Interviewer: The target is a SPOR domain-containing protein from Burkholderiales: MQAKPRAGDEPGAPAAAITASPPVAVAPPSSPAVDTKGDDRASYLLQAGAYRSSSDAEGMKAKLALIGFEARVLTAEVNGQTMYRVRVGPYAQLDTMNRARARLAENGIEASVVRQR

The starting design is a 71-residue minibinder: SEEIEFLRDQFFNGINKLVRRPTERGKREFVGFLRFLFENGIFEEVTEDILFSEKERRVLEEMLRLYRASN

The predicted pose of the binder on its target:
Amino acid sequence: MQAKPRAGDEPGAPAAAITASPPVAVAPPSSPAVDTKGDDRASYLLQAGAYRSSSDAEGMKAKLALIGFEARVLTAEVNGQTMYRVRVGPYAQLDTMNRARARLAENGIEASVVRQR
Amino acid sequence: SEEIEFLRDQFFNGINKLVRRPTERGKREFVGFLRFLFENGIFEEVTEDILFSEKERRVLEEMLRLYRASN
Repeated sequence: MQAKPRAGDEPGAPAAAITASPPVAVAPPSSPAVDTKGDDRASYLLQAGAYRSSSDAEGMKAKLALIGFEARVLTAEVNGQTMYRVRVGPYAQLDTMNRARARLAENGIEASVVRQR
Repeated sequence: SEEIEFLRDQFFNGINKLVRRPTERGKREFVGFLRFLFENGIFEEVTEDILFSEKERRVLEEMLRLYRASN
């Protein structure tokens, strides 16, 4: 919860600065020295959707299976609401993830990417 | 935290809906969501681990412009 926003007026309102420095999504900066111990083998997750019903999540999982992707449905509960996340991966390498994302997009599935530590 | 992850799920759902079908209602809803994130100082926390695609970046930039124009 430590952010400069705590000090009176939040300067985050100037969205232009945030737009000028969005999180980097395109550079392949996954460190050329990927000799980072063997623990870095799962770095990227593709999230095909987050659904409020299990049947919708299973439907997306089945759709992904038909085009050759094995997805997992992960359940989460926040404030008494249950969400079902459909995720593909993990992928250890940015390039492999980007190719998978492109294949999903070719099949009409827009997936979001989260870096996992 | 689970709250940040839940908000990130909402961010994903909102931005991908606009990538697929950029309706005016969807744009207004997402701008309202951006306002909530900025007013609570959590936009960076919600988005810091996201790797935006080119499509997502273009949508986000457009929505940020609309947000600024509405302030």

Where do they meet?

Designer: Mostly on the target's strands. The binder's first helix lies across target Q47, A50, M83, R85 and S112, while a binder loop pairs with the backbone of target V113 and R115. All structures and binding effects here are computed, not measured. Each step edits the template, meaning the best design so far.

Interviewer: Binder D49, in that loop, makes a backbone hydrogen bond with target R115. What's D49→E likely to do to binding?

Designer: Likely diminish it sharply. No reliable bound arrangement emerges. A backbone bond doesn't explain that, though the shorter aspartate may help shape the loop.

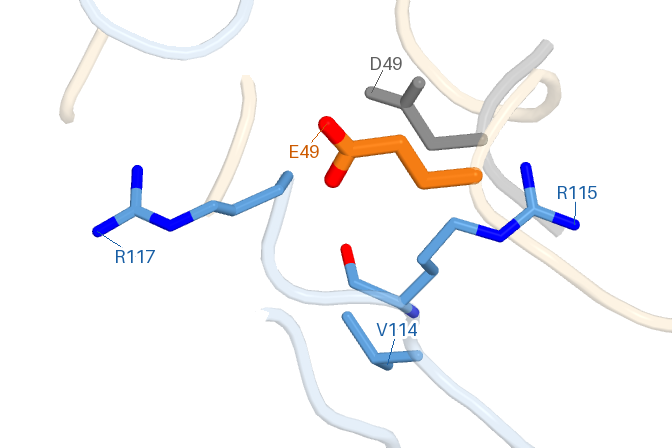
D49→E near target V114, R115 and R117, with the old side chain gray, the new one orange and target residues blue. The close-ups each come from a single predicted structure, whose polar contacts are dashed; the text counts only contacts that most of the models share.

Interviewer: Binder E3, in the first helix, has no lasting target contact. How does E3→I alter recognition?

Designer: Predicted recognition is essentially unchanged, so the template stays. Isoleucine grazes target V78, probably too lightly to matter. The binder shifts, its E5 and D49 gaining salt bridges to target R85 and R117 respectively.

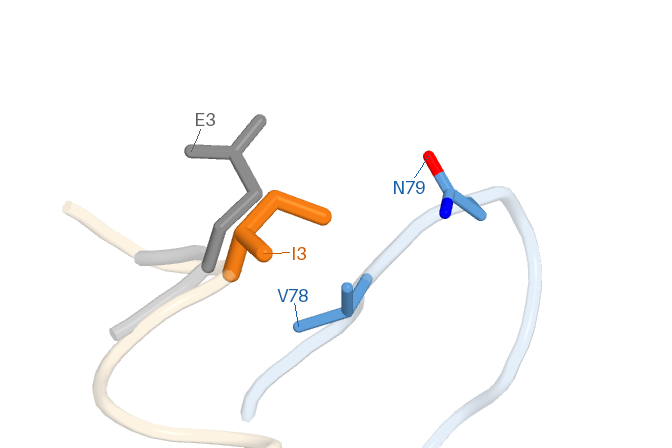
E3→I near target V78 and N79.

Interviewer: F52, in the binder's loop, only brushes target R101. Verdict on F52→S?

Designer: Strongly detrimental, by prediction, with no dependable complex. So faint a contact can't account for that. Perhaps the ring supports the loop itself.

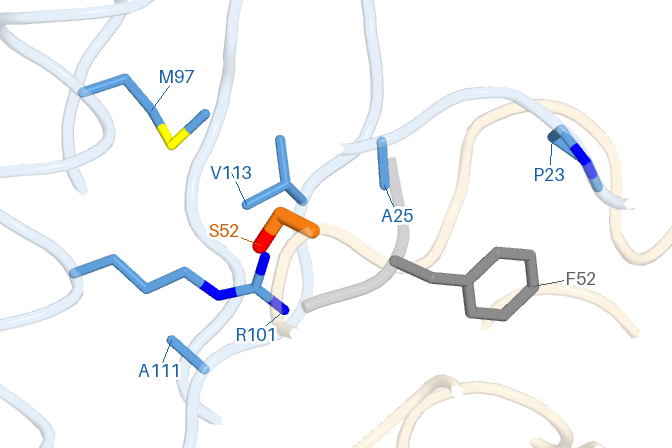
F52→S, overlaid on the earlier pose, near target M97, R101 and V113.

Interviewer: Binder D9, in the first helix, hydrogen-bonds to target Q47, rests against A50 and R85, and forms a salt bridge with R85. What should D9→R do to binding?

Designer: Likely weaken it greatly. The binder finds no convincing placement, presumably because a long, positive side chain now faces the target's arginine.

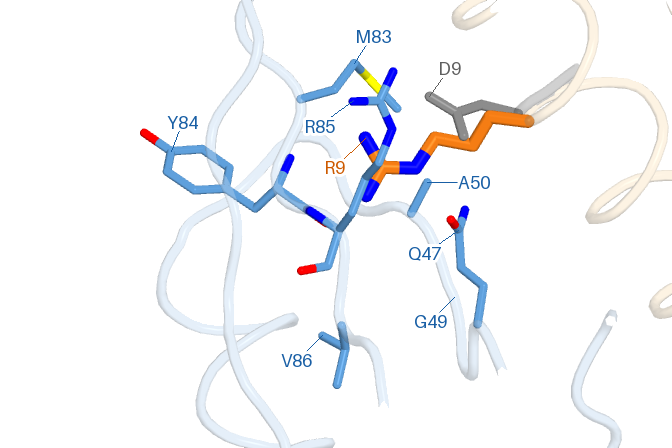
D9→R, overlaid on the earlier pose, near target Q47, A50 and R85.

Interviewer: How does D9→S, at that same contact with target Q47 and R85, affect recognition?

Designer: Modelled recognition worsens drastically, again without a trustworthy pose. Serine is small and uncharged, so avoiding bulk and repulsion apparently isn't enough.

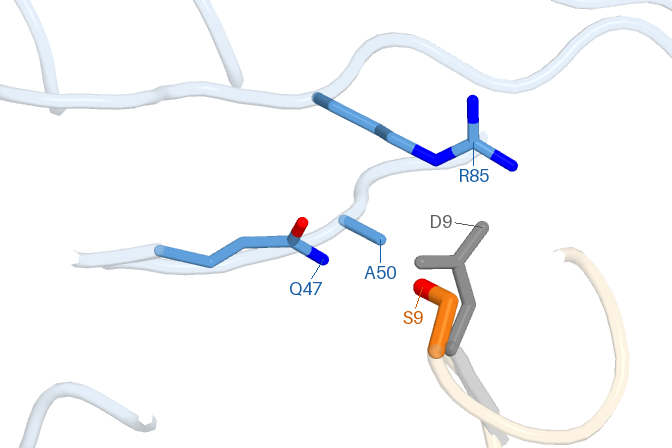
D9→S, overlaid on the earlier pose, near target Q47, A50 and R85.

Interviewer: Back to binder F52 and its faint touch on target R101. Verdict on F52→Q?

Designer: Heavily detrimental in the prediction, leaving the docking uncertain. Glutamine is longer than serine but also polar, which suggests this position needs hydrophobic bulk.

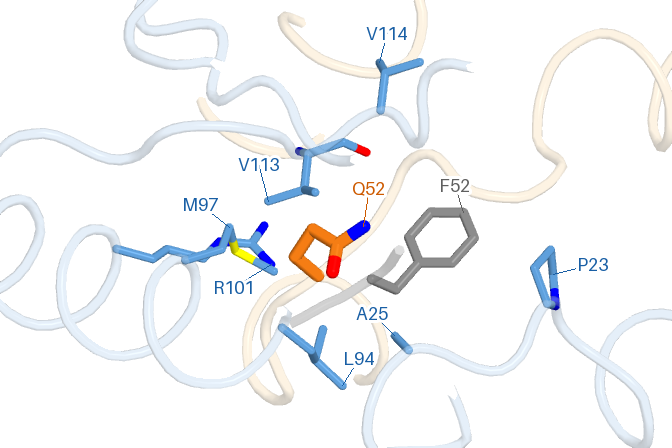
F52→Q, overlaid on the earlier pose, near target L94, M97 and R101.

Interviewer: What's D9→W likely to do, putting a ring where the binder's aspartate meets target Q47, A50 and R85?

Designer: Likely cut binding severely. No credible complex forms. Tryptophan can stack against arginine, but here that seems no substitute for a compact negative charge.

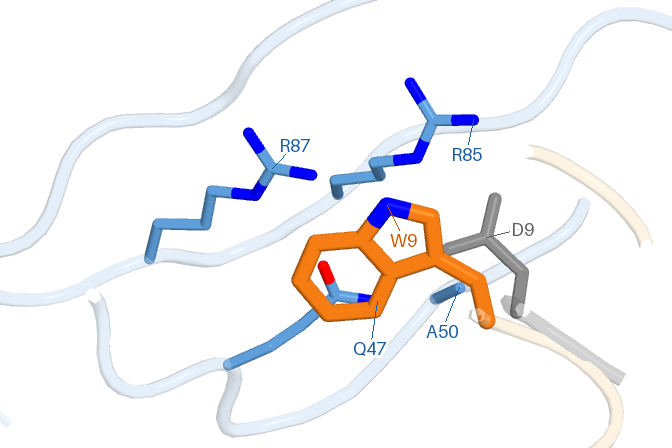
D9→W, overlaid on the earlier pose, near target Q47, R85 and R87.

Interviewer: Binder F12, in the first helix, lies against target Q47, S112 and V114. How does F12→L alter recognition?

Designer: Predicted recognition improves, and this becomes the template. Leucine touches only target S112. As the pose moves, binder N16 leaves target E110, and binder L51 loses its backbone hydrogen bond to target R101. Those losses don't explain a gain, but a smaller side chain may let the helix sit better.

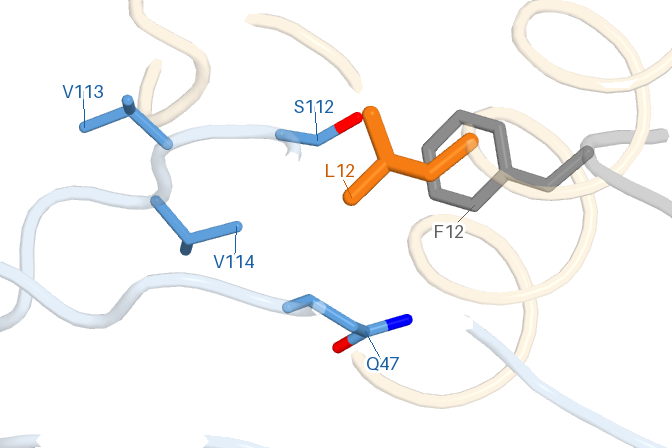
F12→L near target Q47, S112 and V114.

Interviewer: In this template, binder D49 has its backbone bond to target R115 and a salt bridge to R117. Verdict on D49→W?

Designer: Computed to be very detrimental. The backbone bond survives, and tryptophan lies against both arginines in a shifted pose, but the salt bridge is gone. Since glutamate also fares poorly, aspartate's shape probably matters beyond its charge.

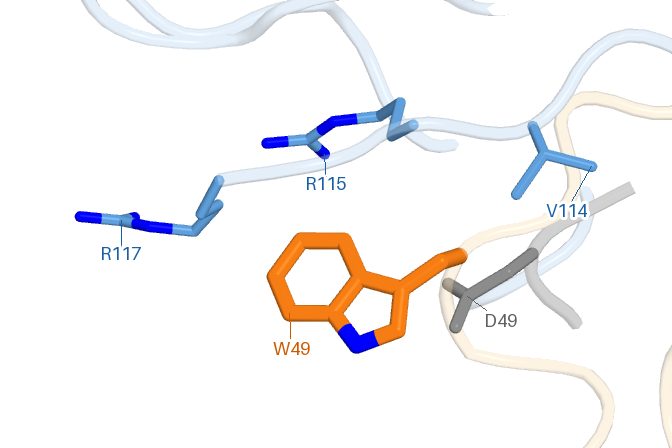
D49→W near target V114, R115 and R117.

Interviewer: Binder R8, in the first helix, just grazes target V114. What's R8→M likely to do to binding?

Designer: Likely enhance it, so it joins L12 in the template. The binder adjusts and methionine settles against V114. A flexible, nonpolar side chain plausibly suits that valine better than a charged one.

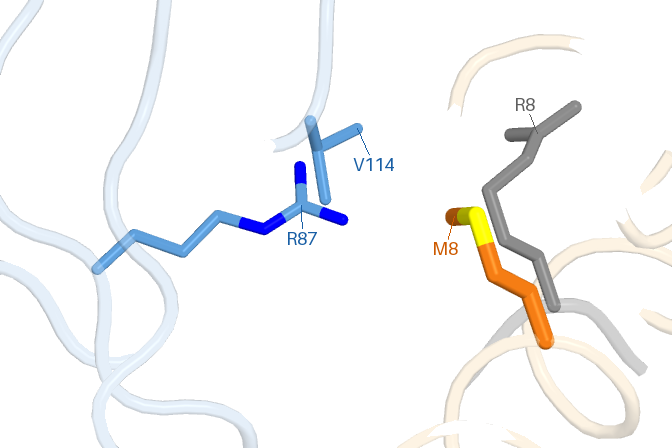
R8→M near target R87 and V114.

Interviewer: Binder E54, in the fourth helix, makes no consistent target contact. How does E54→F affect recognition?

Designer: Predicted recognition worsens greatly. Phenylalanine makes no steady contact either, yet the pose changes. Binder D9 gains a salt bridge to target R87, and binder L12 reaches target Q47. However, binder E2 loses its hydrogen bond to target E77's backbone, and binder D9 and N13 lose their packing and hydrogen bond, respectively, at target A50. The harm looks indirect, and its cause is unclear.

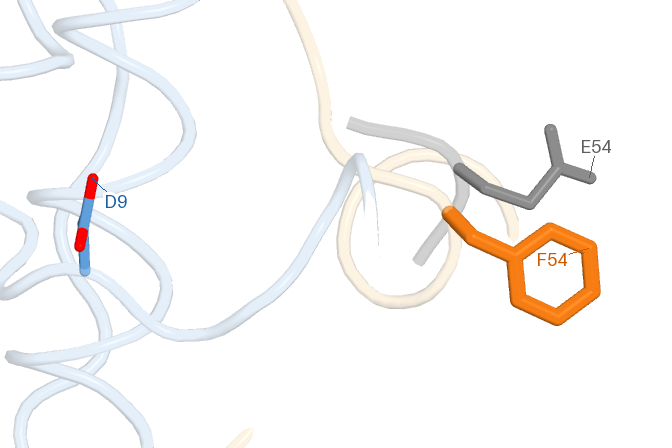
E54→F with the target's own D9.

Interviewer: Binder D49 still bonds to target R115's backbone, and both lies against and pairs its charge with R117. Verdict on D49→P?

Designer: Detrimental, by prediction, so aspartate stays. The pose shifts and the backbone bond remains, but the R117 contacts vanish. Proline may hold a tolerable loop shape while offering that arginine nothing.

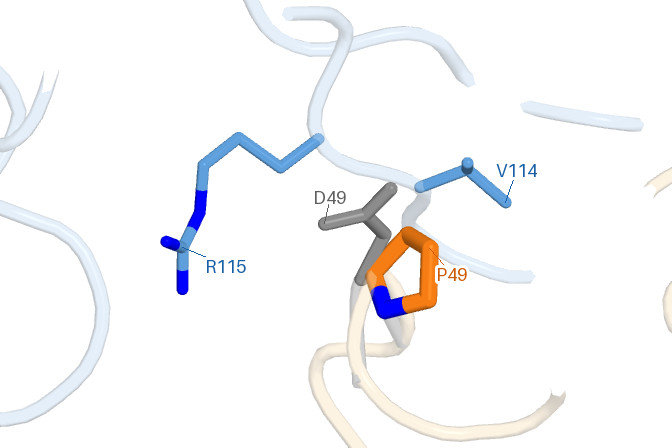
D49→P, with the old binder overlaid on the new pose, near target V114 and R115.

Interviewer: Binder N13, in the first helix, touches target A50 and hydrogen-bonds to its backbone. What should N13→F do to binding?

Designer: Likely reduce it drastically, with no well-defined pose. Phenylalanine's side chain can't make that bond, and is probably too bulky so close to the target's backbone.

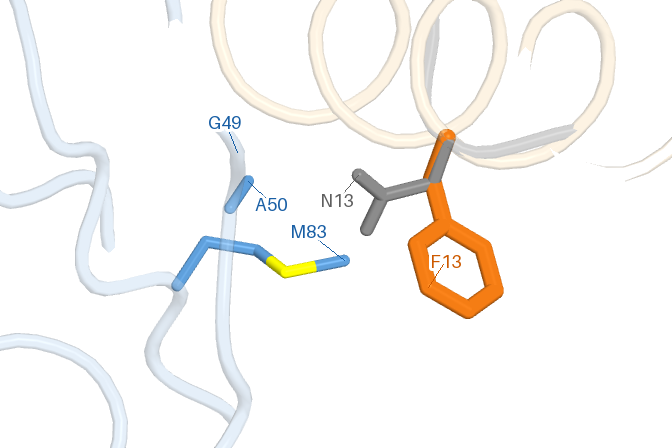
N13→F, overlaid on the earlier pose, near target G49, A50 and M83.

Interviewer: Binder D9 now touches target M83 as well as Q47, A50 and R85. How does D9→R alter recognition in this template?

Designer: Modelled recognition again worsens sharply, and no reliable complex appears. L12 and M8 don't rescue it, presumably because the charge still conflicts with target R85.

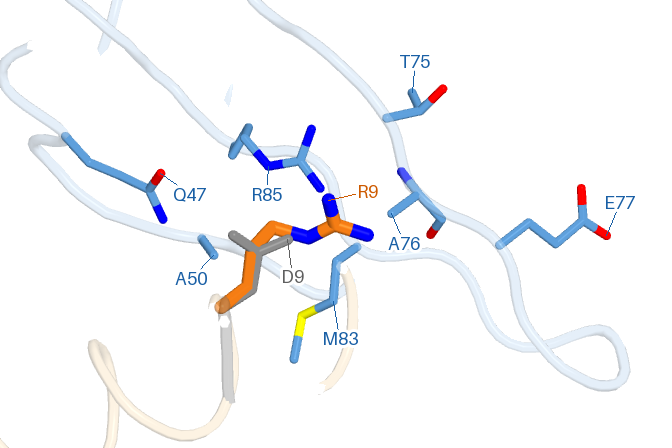
D9→R, overlaid on the earlier pose, near target Q47, M83 and R85.

Interviewer: Binder E5, a helical turn away, also has a salt bridge to target R85. Verdict on E5→Q?

Designer: Predicted to be about neutral, and it isn't kept. With a shift in pose, glutamine hydrogen-bonds to target R87 instead. That may compensate, or this salt bridge may simply matter little.

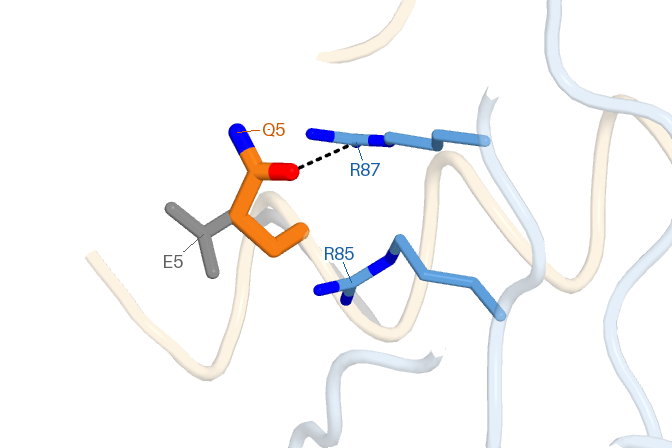
E5→Q, with the old binder overlaid on the new pose, near target R85 and R87.

Interviewer: What's D9→N likely to do, with an amide replacing the binder's acid beside target Q47 and R85?

Designer: Likely diminish binding greatly. The placement becomes uncertain. Asparagine nearly matches aspartate in size, so this is the clearest sign that the negative charge matters.

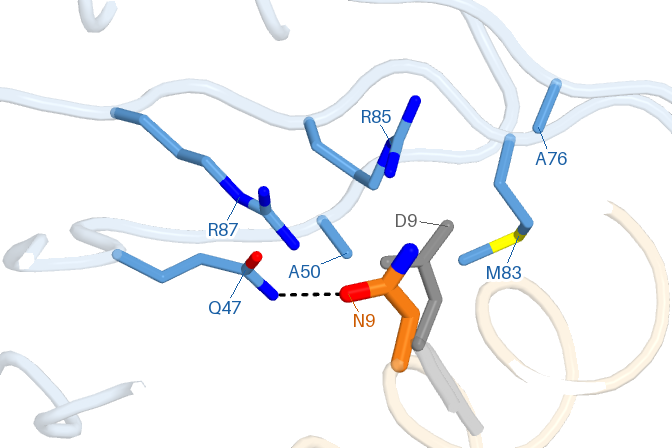
D9→N near target Q47, A50 and R85.

Interviewer: Binder F6, in the first helix, nestles against target A76, V78, Q81, T82 and M83. How does F6→Y alter recognition?

Designer: Computed recognition improves, and Y6 enters the template. The pose adjusts, with tyrosine keeping that packing and adding hydrogen bonds to target R52 and Q81. Its hydroxyl seems to suit the polar rim of this largely nonpolar patch.

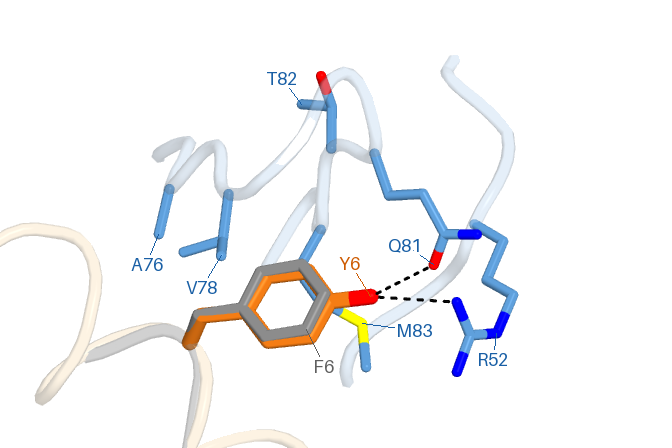
F6→Y, with the old binder overlaid on the new pose, near target R52, V78, Q81 and M83.

Interviewer: Binder E2, at the start of that helix, hydrogen-bonds to target E77's backbone. Verdict on E2→K?

Designer: Detrimental in the prediction, so glutamate stays. The binder moves, and lysine only skims target T75, A76, E77 and V78. Glutamate probably accepts a backbone hydrogen bond, which lysine's side chain cannot do.

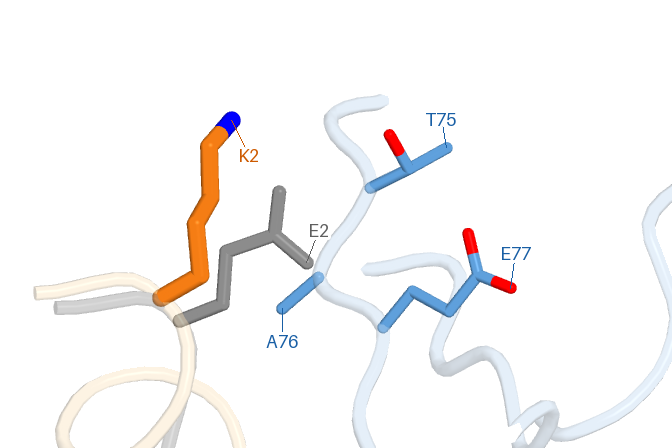
E2→K near target T75, A76 and E77.

Interviewer: Binder I42, in the third helix, has no regular contact with the target. What's I42→V likely to do to binding?

Designer: Likely next to nothing, and the template stands. The pose shifts, but valine stays off the target too. It is probably a mild change away from the interface.

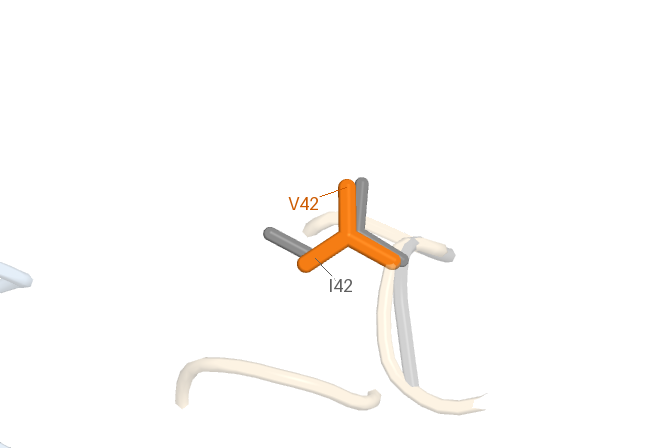
I42→V, with the old binder overlaid on the new pose and no target residue close enough to draw.

Interviewer: Which design comes out best overall?

Designer: The one carrying F6→Y/R8→M/F12→L. Its modelled interface is confident, and it is predicted to bind far better than the start: SEEIEYLMDQFLNGINKLVRRPTERGKREFVGFLRFLFENGIFEEVTEDILFSEKERRVLEEMLRLYRASN

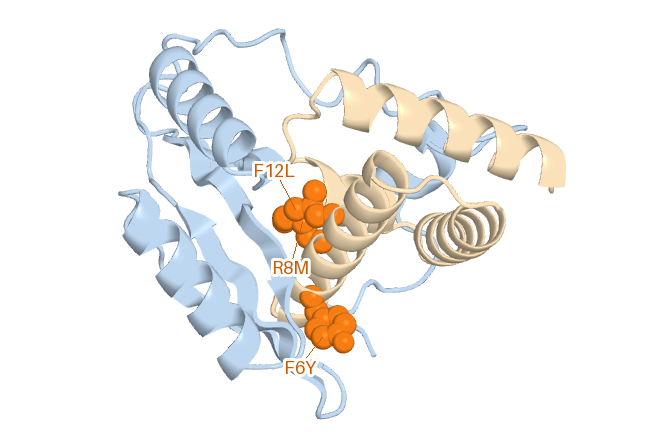
The whole final complex, with the target pale blue, the binder pale orange and the changed side chains as orange spheres.

Interviewer: So what does this target want from a binder?

Designer: The predictions favor a helix with aspartate at 9, facing target Q47 and R85, and asparagine at 13, bonding to target A50's backbone. They favor tyrosine at 6 for the patch around target V78 and M83, methionine at 8 against target V114, leucine over phenylalanine at 12, and glutamate over lysine at 2.

In the binder's loop, D49 and L51 pair with the backbone of target R115 and V113, and the predictions favor keeping aspartate at 49 and phenylalanine at 52. Binder positions 3, 5 and 42 tolerate the edits tried. The things to avoid are losing the negative charge at 9, a polar side chain at 52, and bulky rings at 13, 49 or 54.